The target was a DUF5675 domain-containing protein, possibly a single domain of it: MNVLLQRTYYKEGTNSALFYNGQFLGFAIELPWLNNERNVSCIPEGEYELKARYSVKFKHHLHLTNVEERSLILLHPANNAKRELRGCIAPVTKLTGIGKGAYSKPLFQKLVSLCYQAFDRNENVLLTIKY

The starting design was a 121-residue nanobody: QVQLVESGGGLVQPGGSLRLSCAASGIAIGGRPPGWYRQAPGKQRELVARSYSKGDEDYADSVKGRFTISRDNDKSTVYLQMNSLKPEDTAVYYCNINAYVAETGLFRSSWGQGTQVTVSS

The predicted pose of the binder on its target:
Amino acid sequence: MNVLLQRTYYKEGTNSALFYNGQFLGFAIELPWLNNERNVSCIPEGEYELKARYSVKFKHHLHLTNVEERSLILLHPANNAKRELRGCIAPVTKLTGIGKGAYSKPLFQKLVSLCYQAFDRNENVLLTIKY
Amino acid sequence: QVQLVESGGGLVQPGGSLRLSCAASGIAIGGRPPGWYRQAPGKQRELVARSYSKGDEDYADSVKGRFTISRDNDKSTVYLQMNSLKPEDTAVYYCNINAYVAETGLFRSSWGQGTQVTVSS
Repeated sequence: MNVLLQRTYYKEGTNSALFYNGQFLGFAIELPWLNNERNVSCIPEGEYELKARYSVKFKHHLHLTNVEERSLILLHPANNAKRELRGCIAPVTKLTGIGKGAYSKPLFQKLVSLCYQAFDRNENVLLTIKY
Repeated sequence: QVQLVESGGGLVQPGGSLRLSCAASGIAIGGRPPGWYRQAPGKQRELVARSYSKGDEDYADSVKGRFTISRDNDKSTVYLQMNSLKPEDTAVYYCNINAYVAETGLFRSSWGQGTQVTVSS
């Protein structure tokens, strides 16, 4: 199973189109690119395996593995990258500005459902991040 | 493979100018945010300038008003125009770009050899 995050880089944030197996699902927001610096930068372009994760804060969500020099890079709900993200990725149903969106939770839950069904089938989920 | 080759460095007197070039091969720059960095002897590599989509730019405070980053996407080249050079600008200058090459699965955040800039009377 393949998830694509196709980025556009702005000084104040990063906006992406989000695809599941080639089908458009919505958008995503991230921090701006600041050379992979912890807490202030989005993560490098590349391919990352997604794993299921649970926490009290986000309930069932998704964790990116093997991110260079970063830890706990997640997909979780948020509508404002600068206020709510420290390197994580937030799916959003609609972009409202640079690094800003709306209705993150509904799109996030749809993505979690699709990924968890793939995990139940014993399929890997690969996230590709690129321009 | 993605490679970055810096050029245009040299010896220059204070107040002088240089134009650095960074030729990228194996990838189109496109809307990716290339950056110029520098490292003086005994110091850590620091950001000098970065370019984003739609022409937004970042500069280190120490170079604002004197240095200008630019790009030519058709030539896959990034430039740094350095004016009013000071002895404190002496360093090896590097360019960098965050890029992924899908067919090989390779992640490449590459540093080149850099180009030496020396500002001395």

All structures and binding outcomes here were computed predictions, not laboratory measurements. Numbering runs sequentially along each chain and follows no antibody scheme.

The nanobody's CDR2 lay along target Tyr9 to Lys11. In CDR1, Pro33 rested against target Tyr9 and Trp33, while Arg32 formed a salt bridge with target Glu45. CDR3 covered target Pro44 to Glu47 through its Asn98, Tyr100 and Phe107.

## Variant 1: S53D

S53D replaced a CDR2 serine that hydrogen-bonded to the backbone of target Tyr9 through both its backbone and its hydroxyl. The variant seemed, in the prediction, to bind less strongly than the starting design. Aspartate kept only the bond between backbones, and its negative charge probably suited this strand poorly.

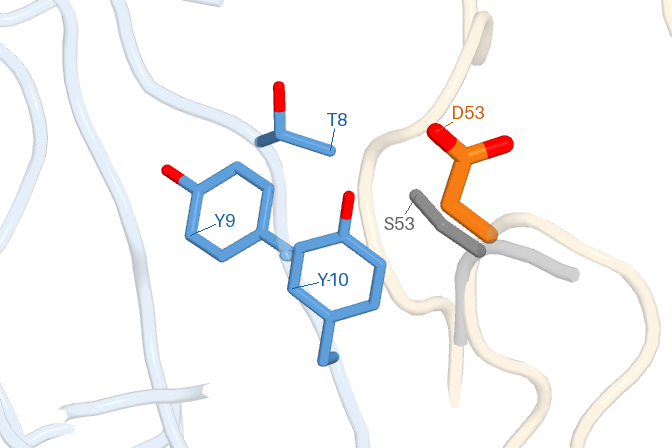
S53D beside target Thr8, Tyr9 and Tyr10, with the old side chain gray, the new one orange and target residues blue. In every panel, a dashed line is a polar contact in that particular model; some don't hold up in repeat predictions, and the text doesn't count them.

## Variant 2: S53R

S53R exchanged the same Tyr9-bonded serine for arginine. The predicted outcome was an improvement, and the substitution was carried forward. Arg53 gave up both hydrogen bonds but lay against target Thr8 and Tyr10, while binder Asp56 gained a bond to the backbone of target Lys11. These gains apparently outweighed the losses.

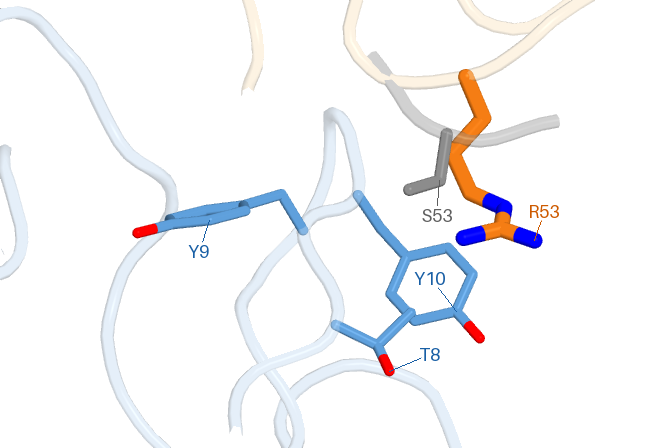
S53R with target Thr8, Tyr9 and Tyr10.

## Variant 3: D56S

D56S removed the CDR2 aspartate that touched target Lys11 and bonded to its backbone. This likely made a far looser binder than the best design so far, according to the model. Serine hardly reached Lys11, suggesting that it was too short to replace the carboxylate.

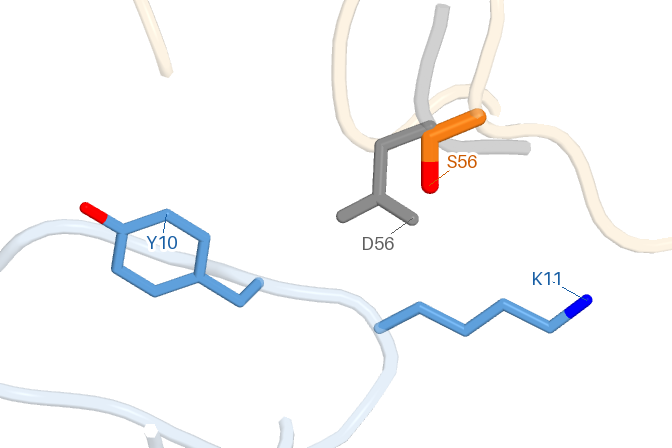
D56S with target Tyr10 and Lys11.

## Variant 4: L106R

L106R replaced a CDR3 leucine that only grazed target Asn66. In the model, it rendered the binder stickier, and it was kept alongside S53R. Arg106 settled against target Gly46, Glu47 and Tyr48 and hydrogen-bonded to the backbones of Glu47 and Asn66. Its long side chain probably brought donors to carbonyls that leucine could not satisfy.

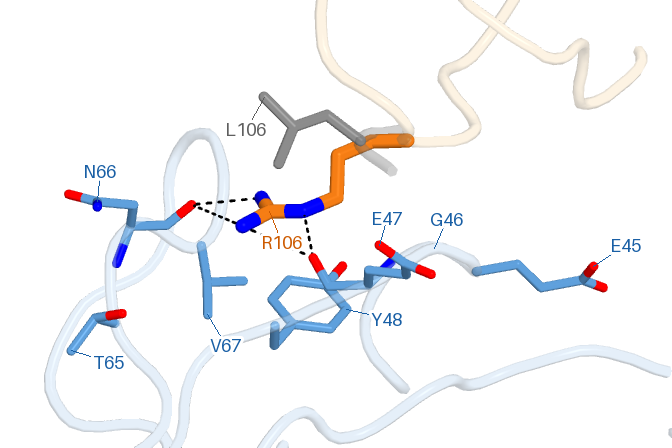
L106R among target Glu45 to Tyr48 and Thr65 to Val67.

## Variant 5: P33I

P33I altered the CDR1 proline resting on target Tyr9 and Trp33. The variant was predicted to bind far less strongly than the best design so far. Isoleucine touched the same two residues, so those contacts did not explain the drop. Proline's rigid ring may have set the loop's shape.

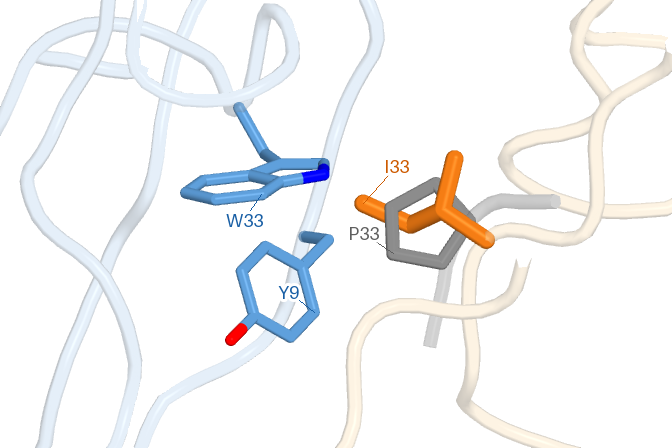
P33I with target Tyr9 and Trp33.

## Variant 6: P33K

P33K put lysine in place of that proline, against target Tyr9 and Trp33. The outcome was a steep decline in predicted binding. No reliable bound arrangement emerged, leaving only the inference that a flexible, charged chain was a poor substitute for a compact ring.

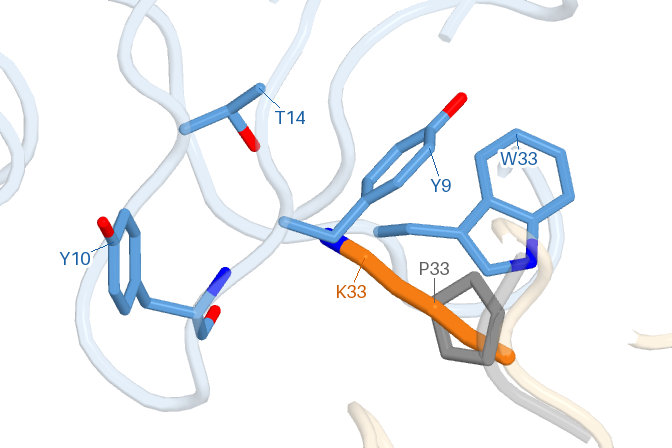
P33K laid onto the earlier design's pose, near target Tyr9, Tyr10, Thr14 and Trp33.

## Variant 7: D56S with Arg106 present

D56S again replaced the aspartate bonded to the backbone of target Lys11, now in the design carrying Arg106. The binder was expected to be looser than the best design so far. Serine once more made little contact with Lys11, so the lost bond appeared to matter in both settings.

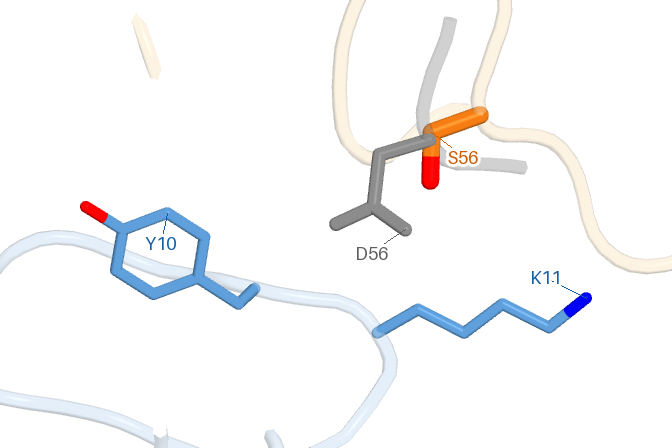
D56S beside target Tyr10 and Lys11.

## Variant 8: Y52N

Y52N replaced a CDR2 tyrosine that spanned target Tyr9, Tyr10 and Lys11 and bonded to the backbone of target Trp33. It rendered the modelled binder far less sticky, and the complex could not be placed with confidence. Asparagine presumably lacked both the ring's surface and the reach of its hydroxyl.

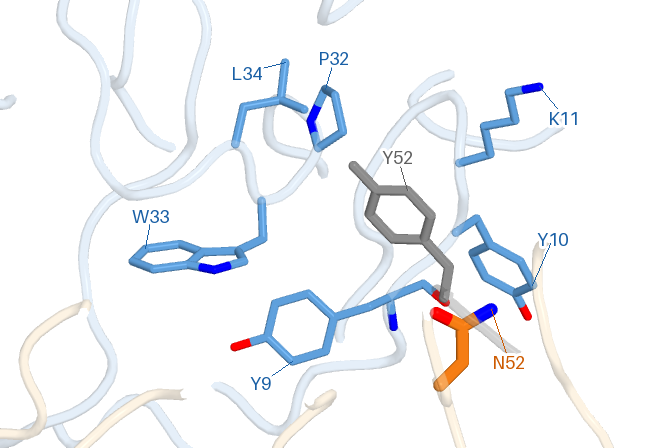
Y52N with target Tyr9 to Lys11 and Pro32 to Leu34.

## Variant 9: N96Y

N96Y changed an asparagine at the base of CDR3 that hydrogen-bonded to target Asn35. As modelled, the variant seemed to bind far less strongly than the best design so far. Tyrosine merely brushed target Trp33 and Asn35, and binder Arg106 lost part of its hold. The ring was probably too bulky for this short polar link.

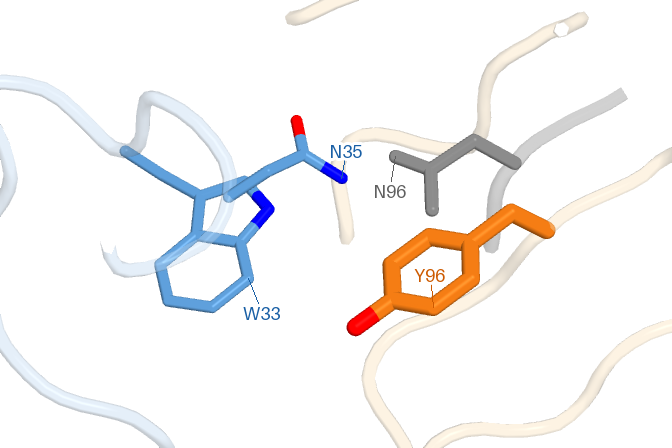
N96Y with target Trp33 and Asn35.

## Variant 10: S109Y

S109Y replaced a CDR3 serine that also hydrogen-bonded to target Asn35. The computed outcome for binding was a decline. Tyrosine leaned on target Trp33, Asn35 and Asn36, but the wider contact apparently did not repay the lost bond.

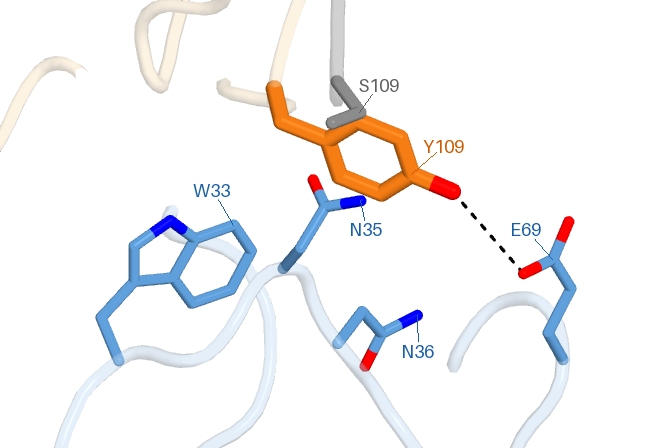
S109Y with target Trp33, Asn35, Asn36 and Glu69.

## Variant 11: N96G

N96G removed the side chain linking binder Asn96 to target Asn35. By prediction, this made a far looser binder than the best design so far. Glycine had no lasting contact with the target, and binder Arg106 again lost contacts. Since both larger and smaller residues fared badly, the amide itself probably mattered.

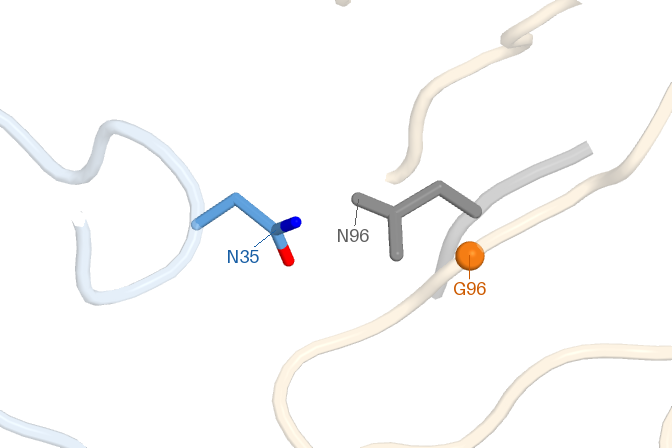
N96G with target Asn35.

## Variant 12: R53N

R53N replaced the CDR2 arginine, which by then touched only target Tyr10. In the model, it rendered the binder stickier, and Asn53 went forward with Arg106. Asparagine nestled against target Thr8 and Tyr9 and restored both hydrogen bonds to the Tyr9 backbone, while binder Lys54 gained contact with target Thr8 and Tyr10. The neutral amide seemed to combine serine's bonding with the packing arginine had offered.

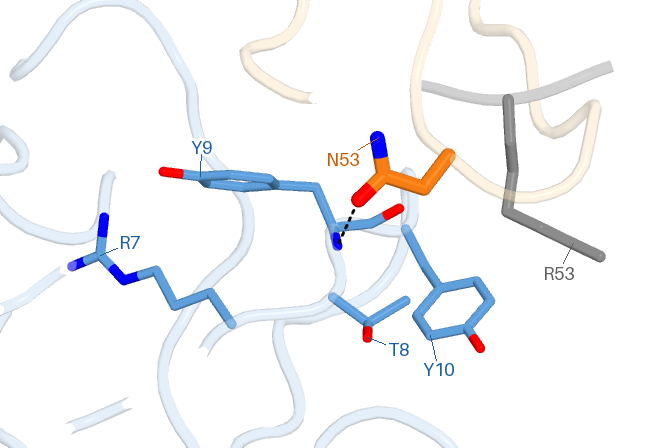
R53N along target Arg7 to Tyr10.

## Variant 13: R106F

R106F replaced the arginine that now lay on target Gly46 and Tyr48 and bonded to the backbones of Glu47, Thr65 and Asn66. The variant was predicted to bind less strongly than the best design so far. Phenylalanine scarcely met target Glu47 and Asn66, and binder Gly105 lost its backbone bond to Glu47. Like leucine, it lacked the side-chain donors this site appeared to favor.

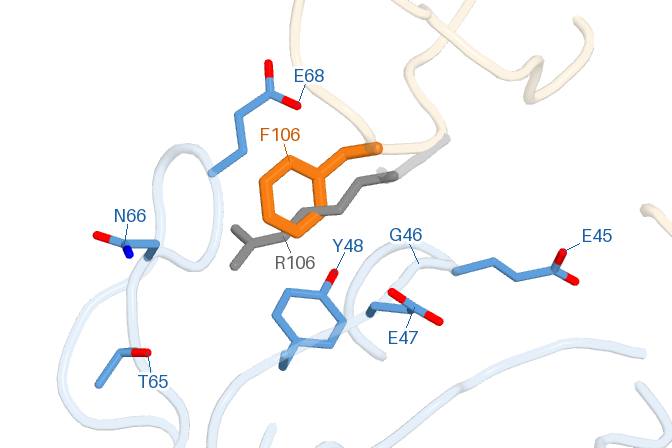
R106F among target Glu45 to Tyr48, Thr65, Asn66 and Glu68.

## Variant 14: D56E

D56E lengthened the aspartate that touched target Tyr10 and Lys11 and bonded to the Lys11 backbone. The result was a decline in predicted binding. Glutamate kept all of these contacts, so they offered no explanation, although binder Arg106 lost its bond to target Thr65 elsewhere.

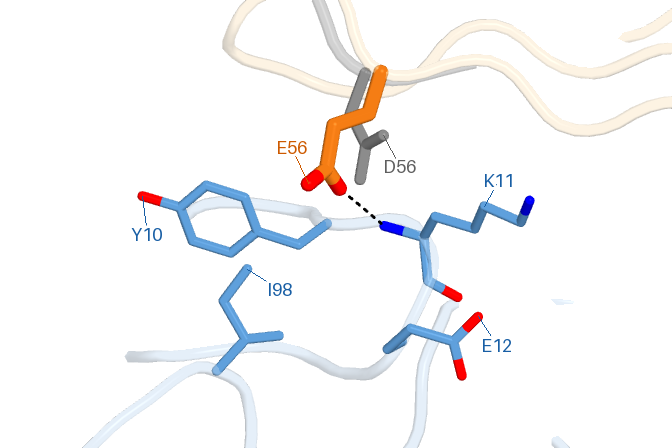
D56E with target Tyr10, Lys11, Glu12 and Ile98.

## Variant 15: T104P

T104P changed a CDR3 threonine that only skimmed target Glu47. The binder was computed to be far looser than the best design so far. Proline made just as little contact, but the nanobody shifted, and CDR2 lost contacts with target Thr8, Tyr9 and Trp33. Proline's restricted backbone may have bent CDR3 and displaced the rest.

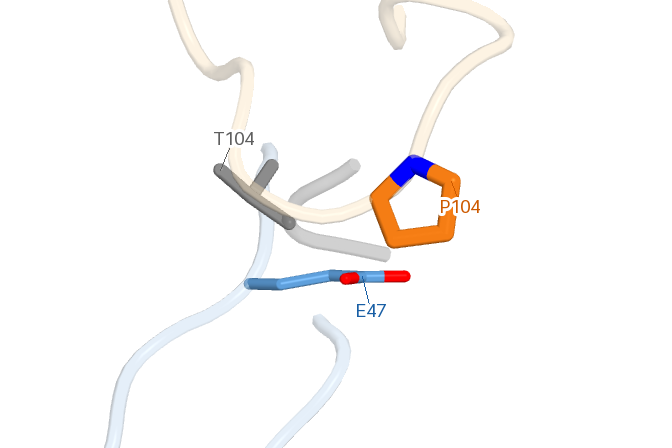
T104P near target Glu47, with the old binder laid onto the new pose.

## Variant 16: R50K

R50K replaced the CDR2 arginine lying against target Trp33. It rendered the binder far less sticky in the prediction. Lysine nearly lost touch with Trp33, and binder Tyr52 lost its bond to that residue's backbone. With the charge unchanged, arginine's flat guanidinium group, well suited to an aromatic ring, was probably what counted.

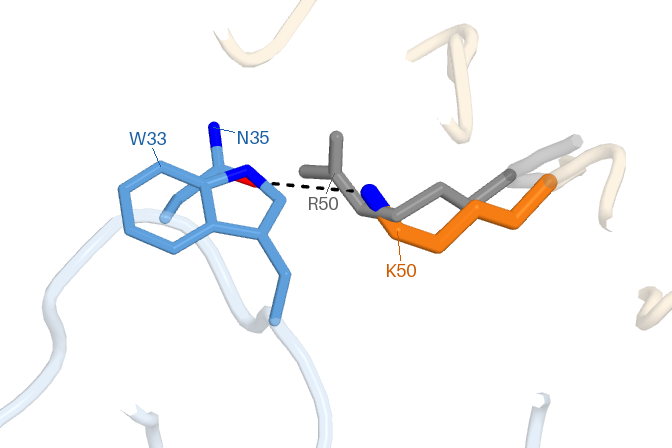
R50K with target Trp33 and Asn35.

## Variant 17: P33I with Asn53 present

P33I again replaced the proline on target Tyr9 and Trp33, now in the design carrying Asn53. The modelled variant seemed to bind far less strongly than the best design so far. Isoleucine retained both partners, but binder Arg32, Arg50 and Tyr52 each lost a contact, suggesting that proline helped position its surroundings.

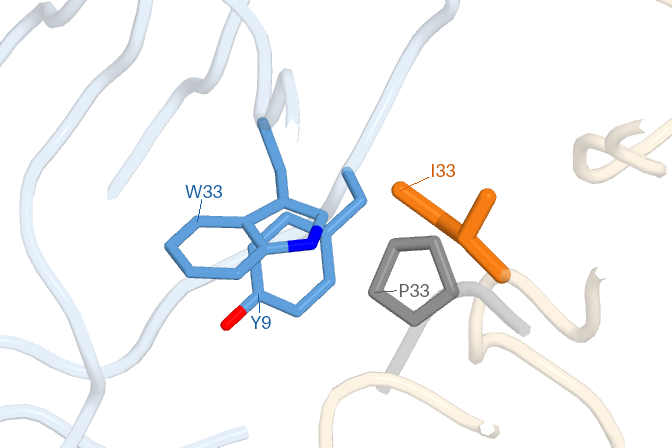
P33I beside target Tyr9 and Trp33.

## The resulting design

The best design overall was variant 12, carrying S53N and L106R relative to the start: QVQLVESGGGLVQPGGSLRLSCAASGIAIGGRPPGWYRQAPGKQRELVARSYNKGDEDYADSVKGRFTISRDNDKSTVYLQMNSLKPEDTAVYYCNINAYVAETGRFRSSWGQGTQVTVSS

It was predicted to bind far better than the starting design, with a confidently modelled interface.

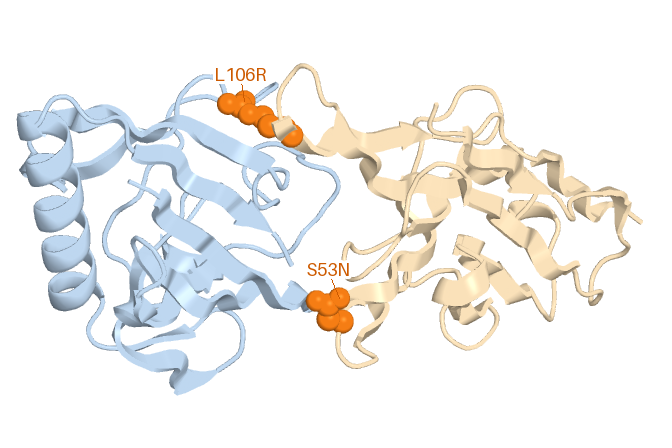
The whole final complex, with the target pale blue, the binder pale orange and side chains that differ from the start as orange spheres.

## What this target wanted

The predictions favored side chains that hydrogen-bonded to the target's backbone. These were a neutral amide at binder position 53 for target Tyr9, aspartate at 56 for Lys11, tyrosine at 52 for Trp33, and arginine at 106 for Glu47, Thr65 and Asn66. Against target Trp33, they preferred the binder's compact Pro33 and flat-tipped Arg50. Near target Asn35, they favored the binder's small polar Asn96 and Ser109, although Asn96 was not among the final contacts.

They disfavored an acid at binder position 53, hydrophobic residues at 106, bulky rings at 96 or 109, glycine at 96 and proline at 104. Even the charge-preserving R50K and D56E weakened predicted binding, suggesting that charge alone was not enough without the matching shape and length.